# A minibinder against the Gemmatimonadota oxidative damage protection protein

Target sequence: MEQSAEGRVSDSSTFDYRKSATVTPFECRRHPGEDRPALSAPPFKNDLGERIQRNICADCWKDWLTHQTVLMNHFGLDPRKKQSRDFLYEQLRAVLFDEGEVASVDTSQQGSIG

Starting binder: NMTASDVFEAFEMMENQLAIYGLPGQLRLAKNIRRLGHEFIQVIENDPDLSEEDKKEEKAILRKKLPFLEKLIAKLKKKIAAQQ

Predicted starting complex, target first:
């Protein structure tokens, strides 16, 4: 009577074809012409995250994250506070997309703040 | 005060920072995110602006993220132990 089709379609079949699906050529806006890896997923689930994934390579993103730590230490920012996150989003857009003023933090030479 | 939206934004930003640390730093940050994730469930539970249905949905999203964080913590502990 019941032959159900419980032949399970097993999850053990090969699903690795779901590697990065994009076939659009990626180019980092900060390193035009260089072959650099894109981020595999947006770093934020919003328009800014999608914009970063489309325009900023993984190396530049990692450099931003290092700079974000410098900003957090210099200005005493706490990502649990909305004001701190808003400042960091503003700085991200200024540094990676040239939109707005980059805060004065000298992380390479002298510690002038201002 | 902190809302459900604040919780998810903070979680994202802290998770992104994992990428710049070595293994001990990643483990410390991952443990801190785990602790805050459990605290954030209480923030959602006590948010007066969320309906009971919204509280259930938002908690479920956080509860889906916590197992991935537990797997990460276990993996980091194994990698650190292997360096000894």
């Amino acid at each position: 009577m019941e032959q159900s089709a419980e032949g399970r379609v097993s999850d053990s079949s090969t699903f690795d074809y779901r590697k990065s699906a994009t076939v659009t050529p990626f180019e980092c806006r900060r390193h035009p012409g260089e072959d650099r890896p894109a981020l595999s997923a947006p770093p934020f689930k919003n328009d800014l995250g999608e914009r970063i994934q489309r325009n900023i390579c993984a190396d530049c993103w990692k450099d931003w994250l290092t700079h974000q730590t410098v900003l957090m230490n210099h200005f005493g920012l706490d990502p649990r506070k909305k004001q701190s996150r808003d400042f960091l989003y503003e700085q991200l857009r200024a540094v990676l997309f040239d939109e707005g003023e980059v805060a004065s933090v000298d992380t390479s030479q002298q510690g002038s703040i201002g | 005060n902190m809302t459900a939206s604040d919780v998810f934004e903070a979680f994202e930003m802290m998770e992104n920072q994992l990428a710049i640390y070595g293994l001990p730093g990643q483990l410390r940050l991952a443990k801190n995110i785990r602790r805050l994730g459990h605290e954030f469930i209480q923030v959602i539970e006590n948010d007066p602006d969320l309906s009971e249905e919204d509280k259930k949905e938002e908690k479920a999203i956080l509860r889906k993220k916590l197992p991935f964080l537990e797997k990460l913590i276990a993996k980091l502990k194994k990698k650190i132990a292997a360096q000894q």

All structures and binding changes described here were computed, not measured.

## Helix 1 and its neighboring helices

Trial 1 made Ala10→Phe + Ala19→Gly in the binder's first helix. Ala10 had rested against the target's Arg80, while Ala19 grazed its Lys62 and Leu65. I'd call this pair a heavy loser for predicted binding. No reliable complex emerged; phenylalanine may have crowded Arg80, or glycine loosened the helix.

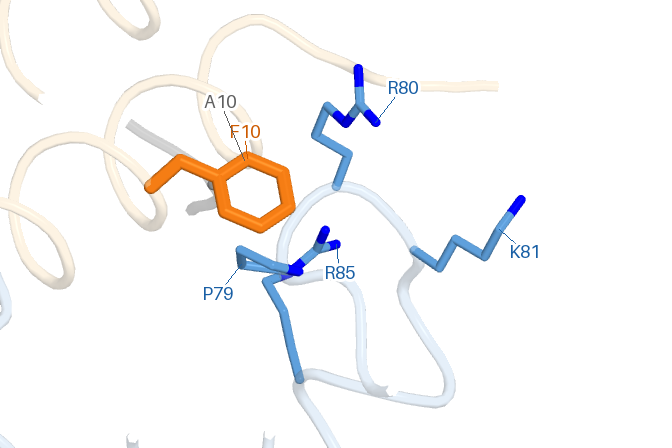
Ala10→Phe overlaid on the parent's pose near target Pro79, Arg80 and Arg85, with the old side chain gray, the new one orange and target residues blue. Here and below, any dashes link polar atoms that lie close in one sampled model; the text follows the consensus of the predictions, so the two can differ.

Trial 2 combined Pro24→Arg in helix 2 with Glu58→Asn + Lys75→Glu in helix 3, all at sites without lasting target contact. The variant was predicted to be better able to bind, and became the parent. The new residues also stayed off the target, so contacts did not explain the gain. Removing a helical proline may have steadied the fold.

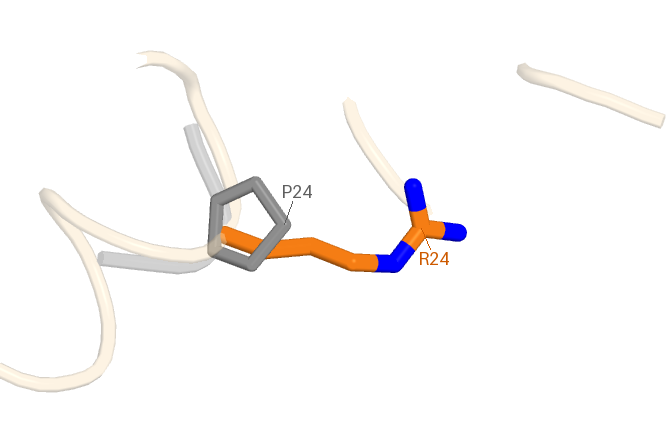
Pro24→Arg, with no target residue near enough to draw.

## Helix 1 along the target's Pro43 loop and Leu65 helix

Trial 3 tried Glu12→Gln + Met14→Lys + Asn16→Asp. Glu12 had lain against the target's Phe44 and hydrogen-bonded to its Lys45 backbone. Met14 brushed target Pro79, and Asn16 sat on target Pro43, hydrogen-bonding to its backbone. The combination likely disfavored complex formation strongly, and its placement was uncertain. Aspartate cannot donate a hydrogen bond to a backbone carbonyl as asparagine can, which may have contributed.

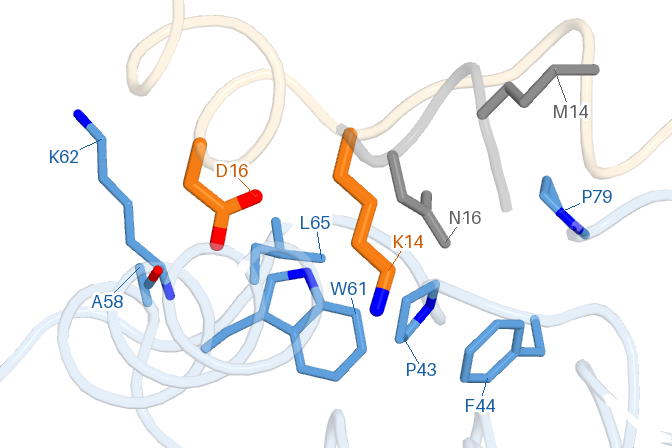
Asn16→Asp and Met14→Lys overlaid on the parent's pose near target Pro43, Trp61 and Pro79.

Trial 4 made Met2→Arg + Gln17→Asp + Tyr21→Lys. Met2 had leaned on the target's Arg80, and Tyr21 skimmed its Thr69. Gln17 touched target Leu65 and hydrogen-bonded to Gln68 and Thr69. Carrying these replacements, the binder was expected to bind far worse than the parent. Asp17 kept only the Thr69 bond, Lys21 lost contact, and Arg2 scarcely reached Arg80. Shorter reach at 17 and like-charge repulsion at 2 were plausible causes.

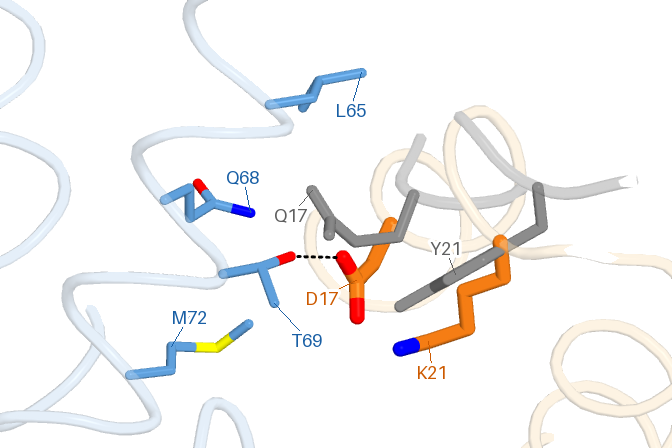
Gln17→Asp and Tyr21→Lys beside target Leu65, Gln68 and Thr69.

Trial 5 tested Asn16→Tyr + Tyr21→Leu + Phe40→Leu. Besides the Pro43 bond and the light Thr69 contact, this involved helix 2, where Phe40 lay against the target's Arg80. Next to the parent, the variant was modelled as binding much worse, with no dependable pose. Tyrosine may have been too bulky beside Pro43, and leucine lacks a ring to lay against arginine.

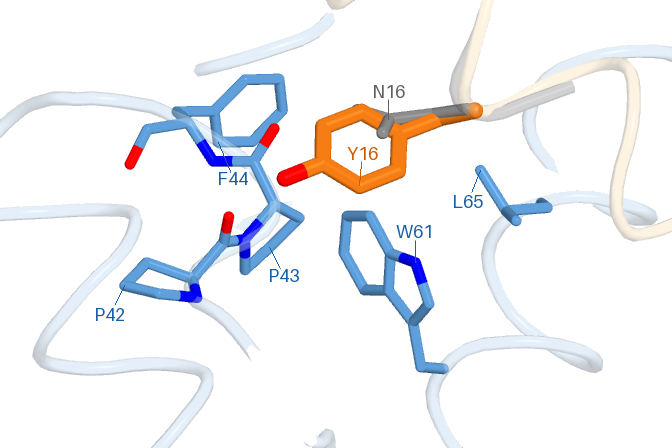
Asn16→Tyr overlaid on the parent's pose near target Pro43, Phe44 and Trp61.

Trial 6 shortened two acids with Glu9→Asp + Glu12→Asp. Glu9 had formed a salt bridge with the target's Arg85, and Glu12 held its Phe44–Lys45 stretch. Against the target, the variant was predicted to perform worse than the parent. Asp12 kept its contacts and added a salt bridge to Lys45, but Asp9 lost its bridge and binder Ala10 left Arg80. I suspect the shorter side chains shifted the helix.

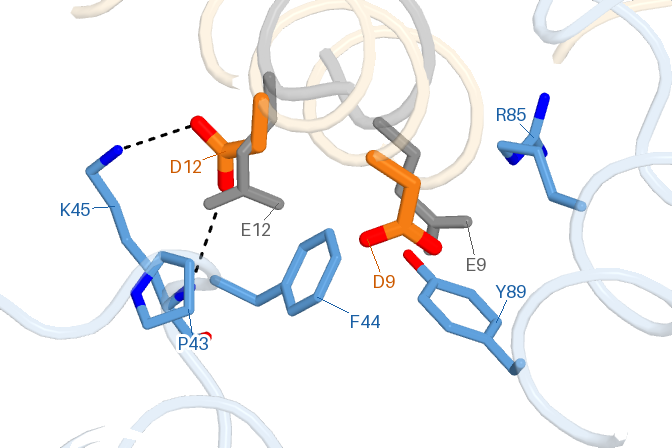
Glu9→Asp and Glu12→Asp facing target Phe44, Lys45, Arg85 and Tyr89.

Trial 7 made Asp6→Asn + Met14→Glu + Ile20→Leu. Asp6 had been salt-bridged to the target's Arg85, Met14 lay near its Pro79, and Ile20 covered its Leu65. I'd call the set a major loser for computed binding. No trustworthy pose resulted, though removing the charge at 6 or adding one beside nonpolar Pro79 could have hurt.

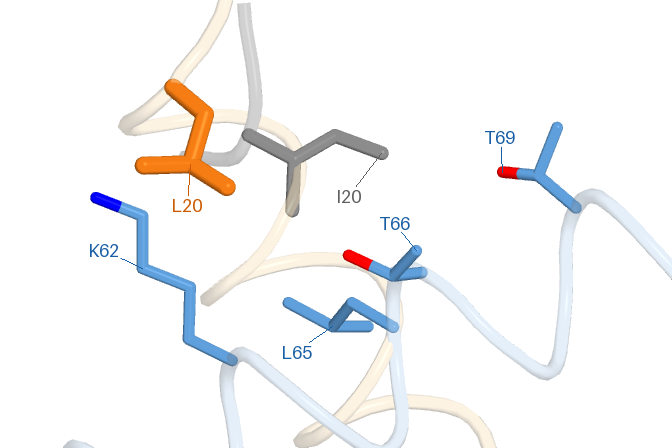
Ile20→Leu overlaid on the parent's pose near target Leu65, Thr66 and Thr69.

## Around the target's Arg85 and Trp61

Trial 8 paired Glu9→Gln + Met13→Leu. Glu9 had bridged to Arg85, and Met13 nestled among the target's Pro79, Arg85, Leu88 and Tyr89. The variant was predicted to be about as able to bind as the parent, which was retained. Gln9 hydrogen-bonded to Arg85 and Tyr89, and Leu13 traded Leu88 for Phe44. Preserving length at 9 and hydrophobicity at 13 apparently sufficed, even though binder Gln17 lost its bond to Gln68.

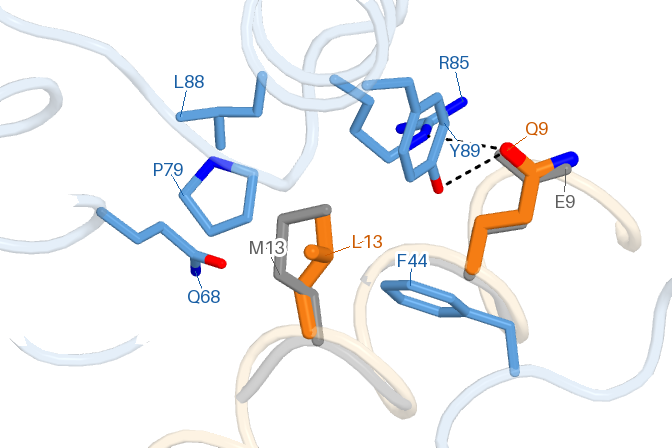
Met13→Leu and Glu9→Gln among target Phe44, Pro79, Arg85, Leu88 and Tyr89.

Trial 9 introduced Asn16→Asp + Ala19→Glu, replacing the partner of the target's Pro43 backbone and a small residue near its Lys62 and Leu65. The pair likely disfavored complex formation by a wide margin. Asp16 touched Pro43 and Trp61 without the hydrogen bond, while Glu19 lay on Leu65. Both charges thus met nonpolar surface, probably shedding water with little in return.

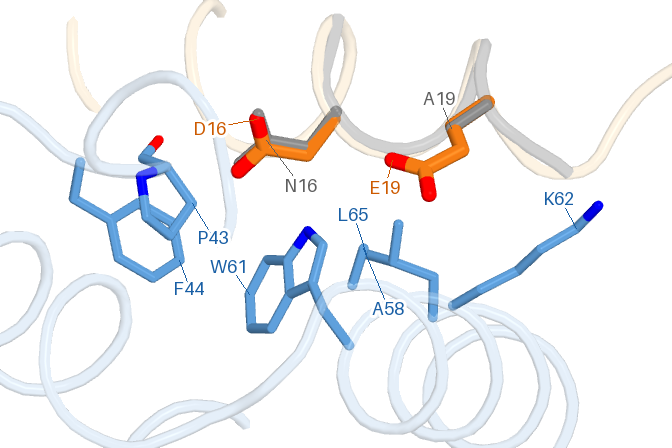
Asn16→Asp and Ala19→Glu beside target Pro43, Trp61, Lys62 and Leu65.

Trial 10 made Asp6→Tyr + Glu9→Lys, replacing the acids paired with the target's Arg85. Carrying both, the binder was expected to bind far worse than the parent. It found no convincing position, plausibly because Arg85 now faced a positive charge in place of its acidic partners.

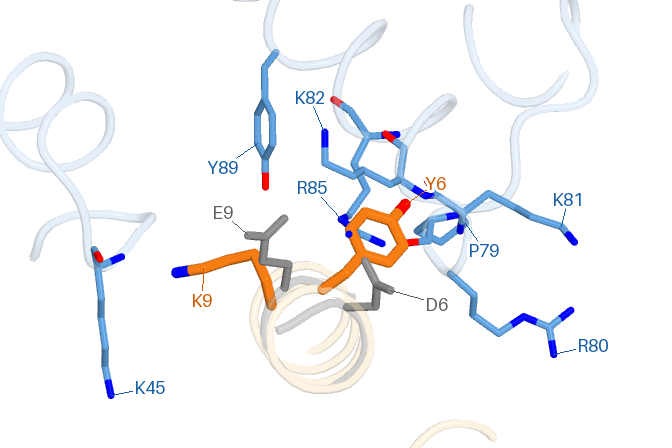
Asp6→Tyr and Glu9→Lys overlaid on the parent's pose near target Lys82, Arg85 and Tyr89.

Trial 11 combined Glu12→Ala + Asn16→Tyr, at the residues hydrogen-bonded to the target's Lys45 and Pro43 backbone. Next to the parent, predicted binding was much worse, and the pose was unresolved. Losing both side chains probably released this loop.

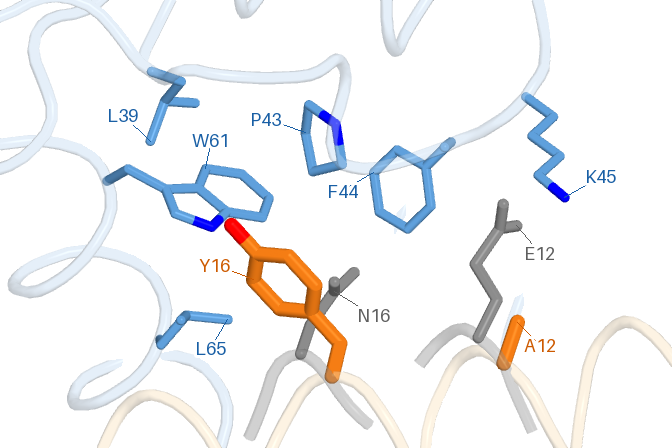
Asn16→Tyr and Glu12→Ala overlaid on the parent's pose near target Pro43, Phe44 and Lys45.

Trial 12 tried Asp6→Asn + Leu36→Tyr. Asp6 had bridged to the target's Arg85, while Leu36, in helix 2, only grazed its Arg80. Against the target, the modelled variant performed worse than the parent. Asn6 kept a hydrogen bond to Arg85. Tyr36 settled on Arg80 and binder Glu39 gained a salt bridge there, but Ala10 lost its contact. These gains seemingly failed to offset the losses.

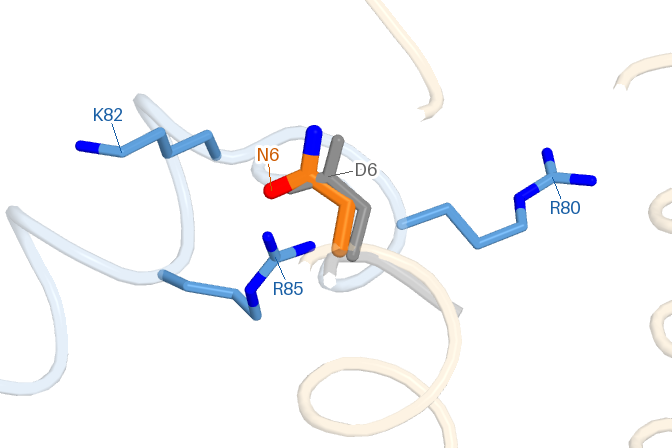
Asp6→Asn near target Arg80, Lys82 and Arg85.

## The Leu65 patch, the helix 1 core and helix 3

Trial 13 made Ala19→Ser + Ile20→Leu, where alanine had skimmed the target's Lys62 and Leu65 and isoleucine had rested on Leu65. I'd call this a loser for predicted binding. Ser19 remained peripheral and Leu20 added contact with Thr66, but binder Gln17 lost its bonds to Gln68 and Thr69. The altered packing may have nudged Gln17 out of reach.

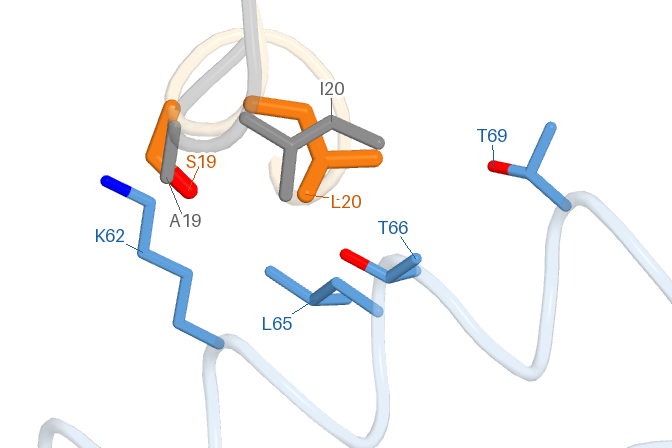
Ile20→Leu and Ala19→Ser against target Lys62, Leu65, Thr66 and Thr69.

Trial 14 tested Ala10→Arg + Glu12→Val + Met13→Asn. The original residues had met the target's Arg80, its Phe44–Lys45 stretch and its Pro79–Leu88–Tyr89 pocket, respectively. The variant was predicted to be far less able to bind, and no credible complex formed. Arginine beside Arg80, a lost backbone bond and a polar group in a greasy pocket could each have contributed.

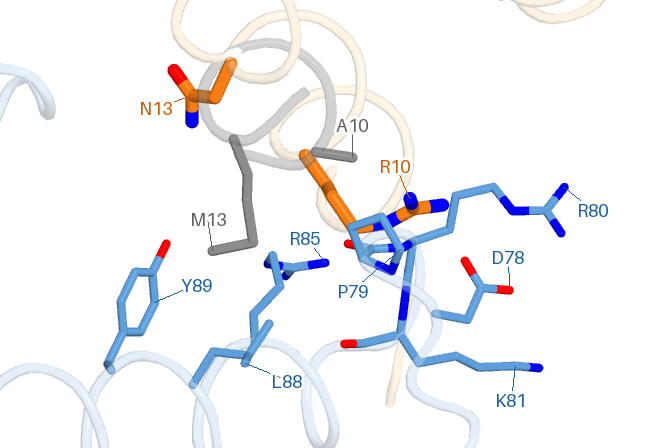
Met13→Asn and Ala10→Arg overlaid on the parent's pose near target Pro79, Arg80, Leu88 and Tyr89.

Trial 15 made Pro67→Ala + Ala74→Val in helix 3, where neither residue had steadily touched the target. The pair likely favored complex formation, and was carried forward. Both sites stayed out of the interface, although binder Leu36 now lay against Arg80. That contact had also appeared in trials 4 and 6, so a more regular helix without proline seemed the likelier explanation.

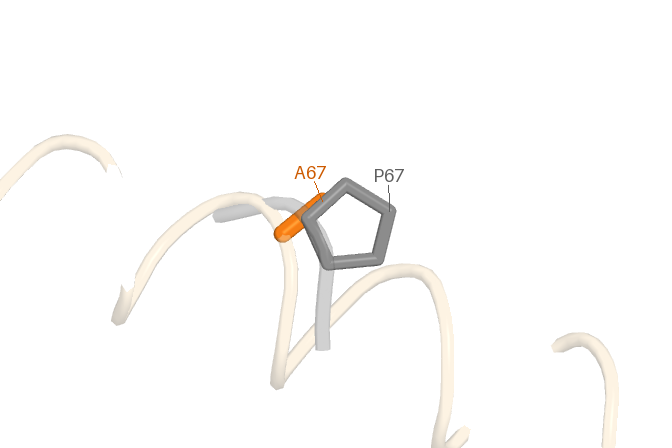
Pro67→Ala, with no target residue within drawing distance.

## Helices 1 and 2 around the target's Arg80

Trial 16 paired Glu12→Asp + Phe40→Ile. Glu12 had touched the target's Pro43 and Phe44 and bonded to its Lys45 backbone, while Phe40 lay on its Arg80. Carrying these, the binder was expected to bind far worse than the new parent. Asp12 hardly reached the loop, Ile40 lost the target, and binder Met13 slid from Pro79 toward Phe44. Since Asp12 had kept its contacts in trial 6, I suspect the missing ring contributed.

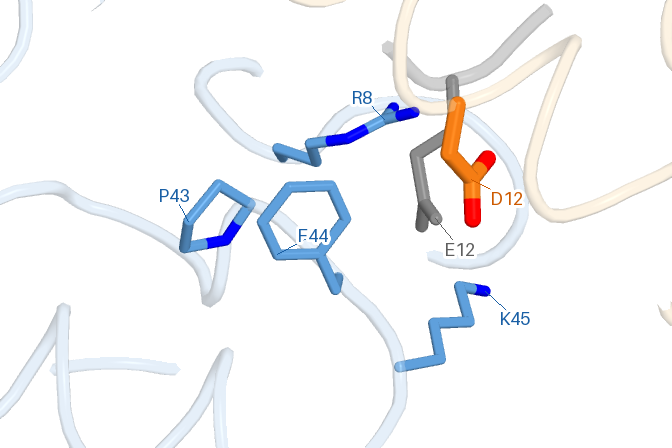
Glu12→Asp beside target Pro43, Phe44 and Lys45.

Trial 17 made Asp6→Gln + Phe40→Tyr, at partners of the target's Arg85 and Arg80, respectively. Next to the parent, computed binding was much worse. Gln6 only brushed Lys82 and Arg85, and Tyr40 scarcely met Arg80. Binder Met2 and Ala10 also left Arg80, and Glu9 no longer lay against Arg85. The lost charge or the added hydroxyl may have unseated this whole end.

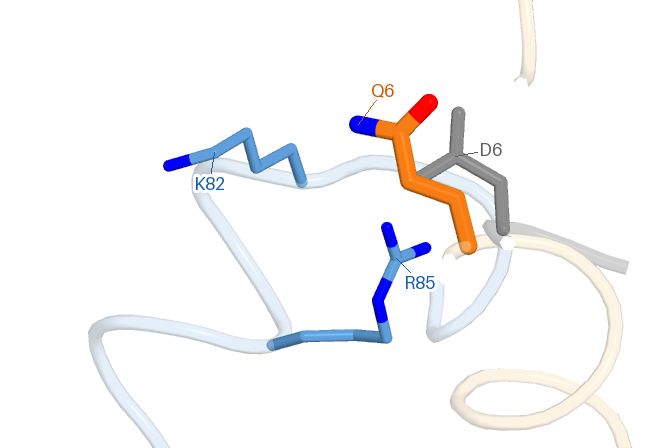
Asp6→Gln near target Lys82 and Arg85.

## What the target wants from a binder

The best design came from trial 15 and carried Pro24→Arg + Glu58→Asn + Pro67→Ala + Ala74→Val + Lys75→Glu. It was predicted to bind far better than the start, with a confidently modelled interface.

Final binder: NMTASDVFEAFEMMENQLAIYGLRGQLRLAKNIRRLGHEFIQVIENDPDLSEEDKKENKAILRKKLAFLEKLIVELKKKIAAQQ

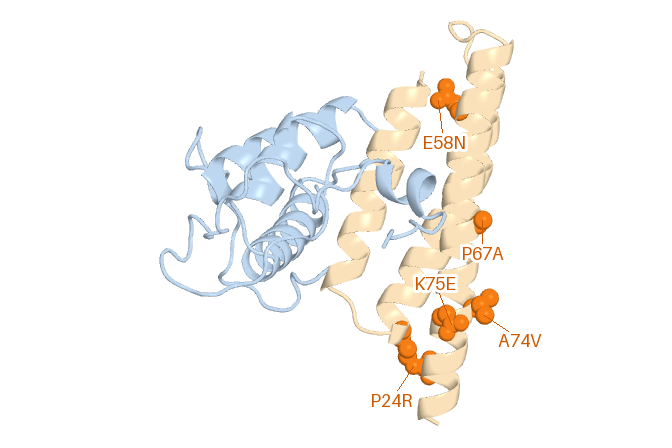
The final complex, with the target pale blue, the binder pale orange and side chains differing from the start as orange spheres.

Because replacements came in groups, each positional preference is an inference. The predictions favor an acid at binder position 6 and a long polar residue at 9, glutamate or glutamine, for the target's Arg85. Position 13 suits a hydrophobe, methionine or leucine, against target Pro79 and Tyr89. Met2, a small Ala10, Leu36 and the Phe40 ring surround the target's Arg80. Glu12 and Asn16 hold the backbone of its Pro43–Lys45 loop, Gln17 reaches its Gln68 and Thr69, and Ile20 covers its Leu65.

The predictions argue against positive charge near the target's arginines, acids against its nonpolar patches, bulk at binder positions 10 and 16, and shorter side chains at 9, 12 and 17. They favor keeping this contact face and refining the helices behind it, where both improving sets included the removal of a proline.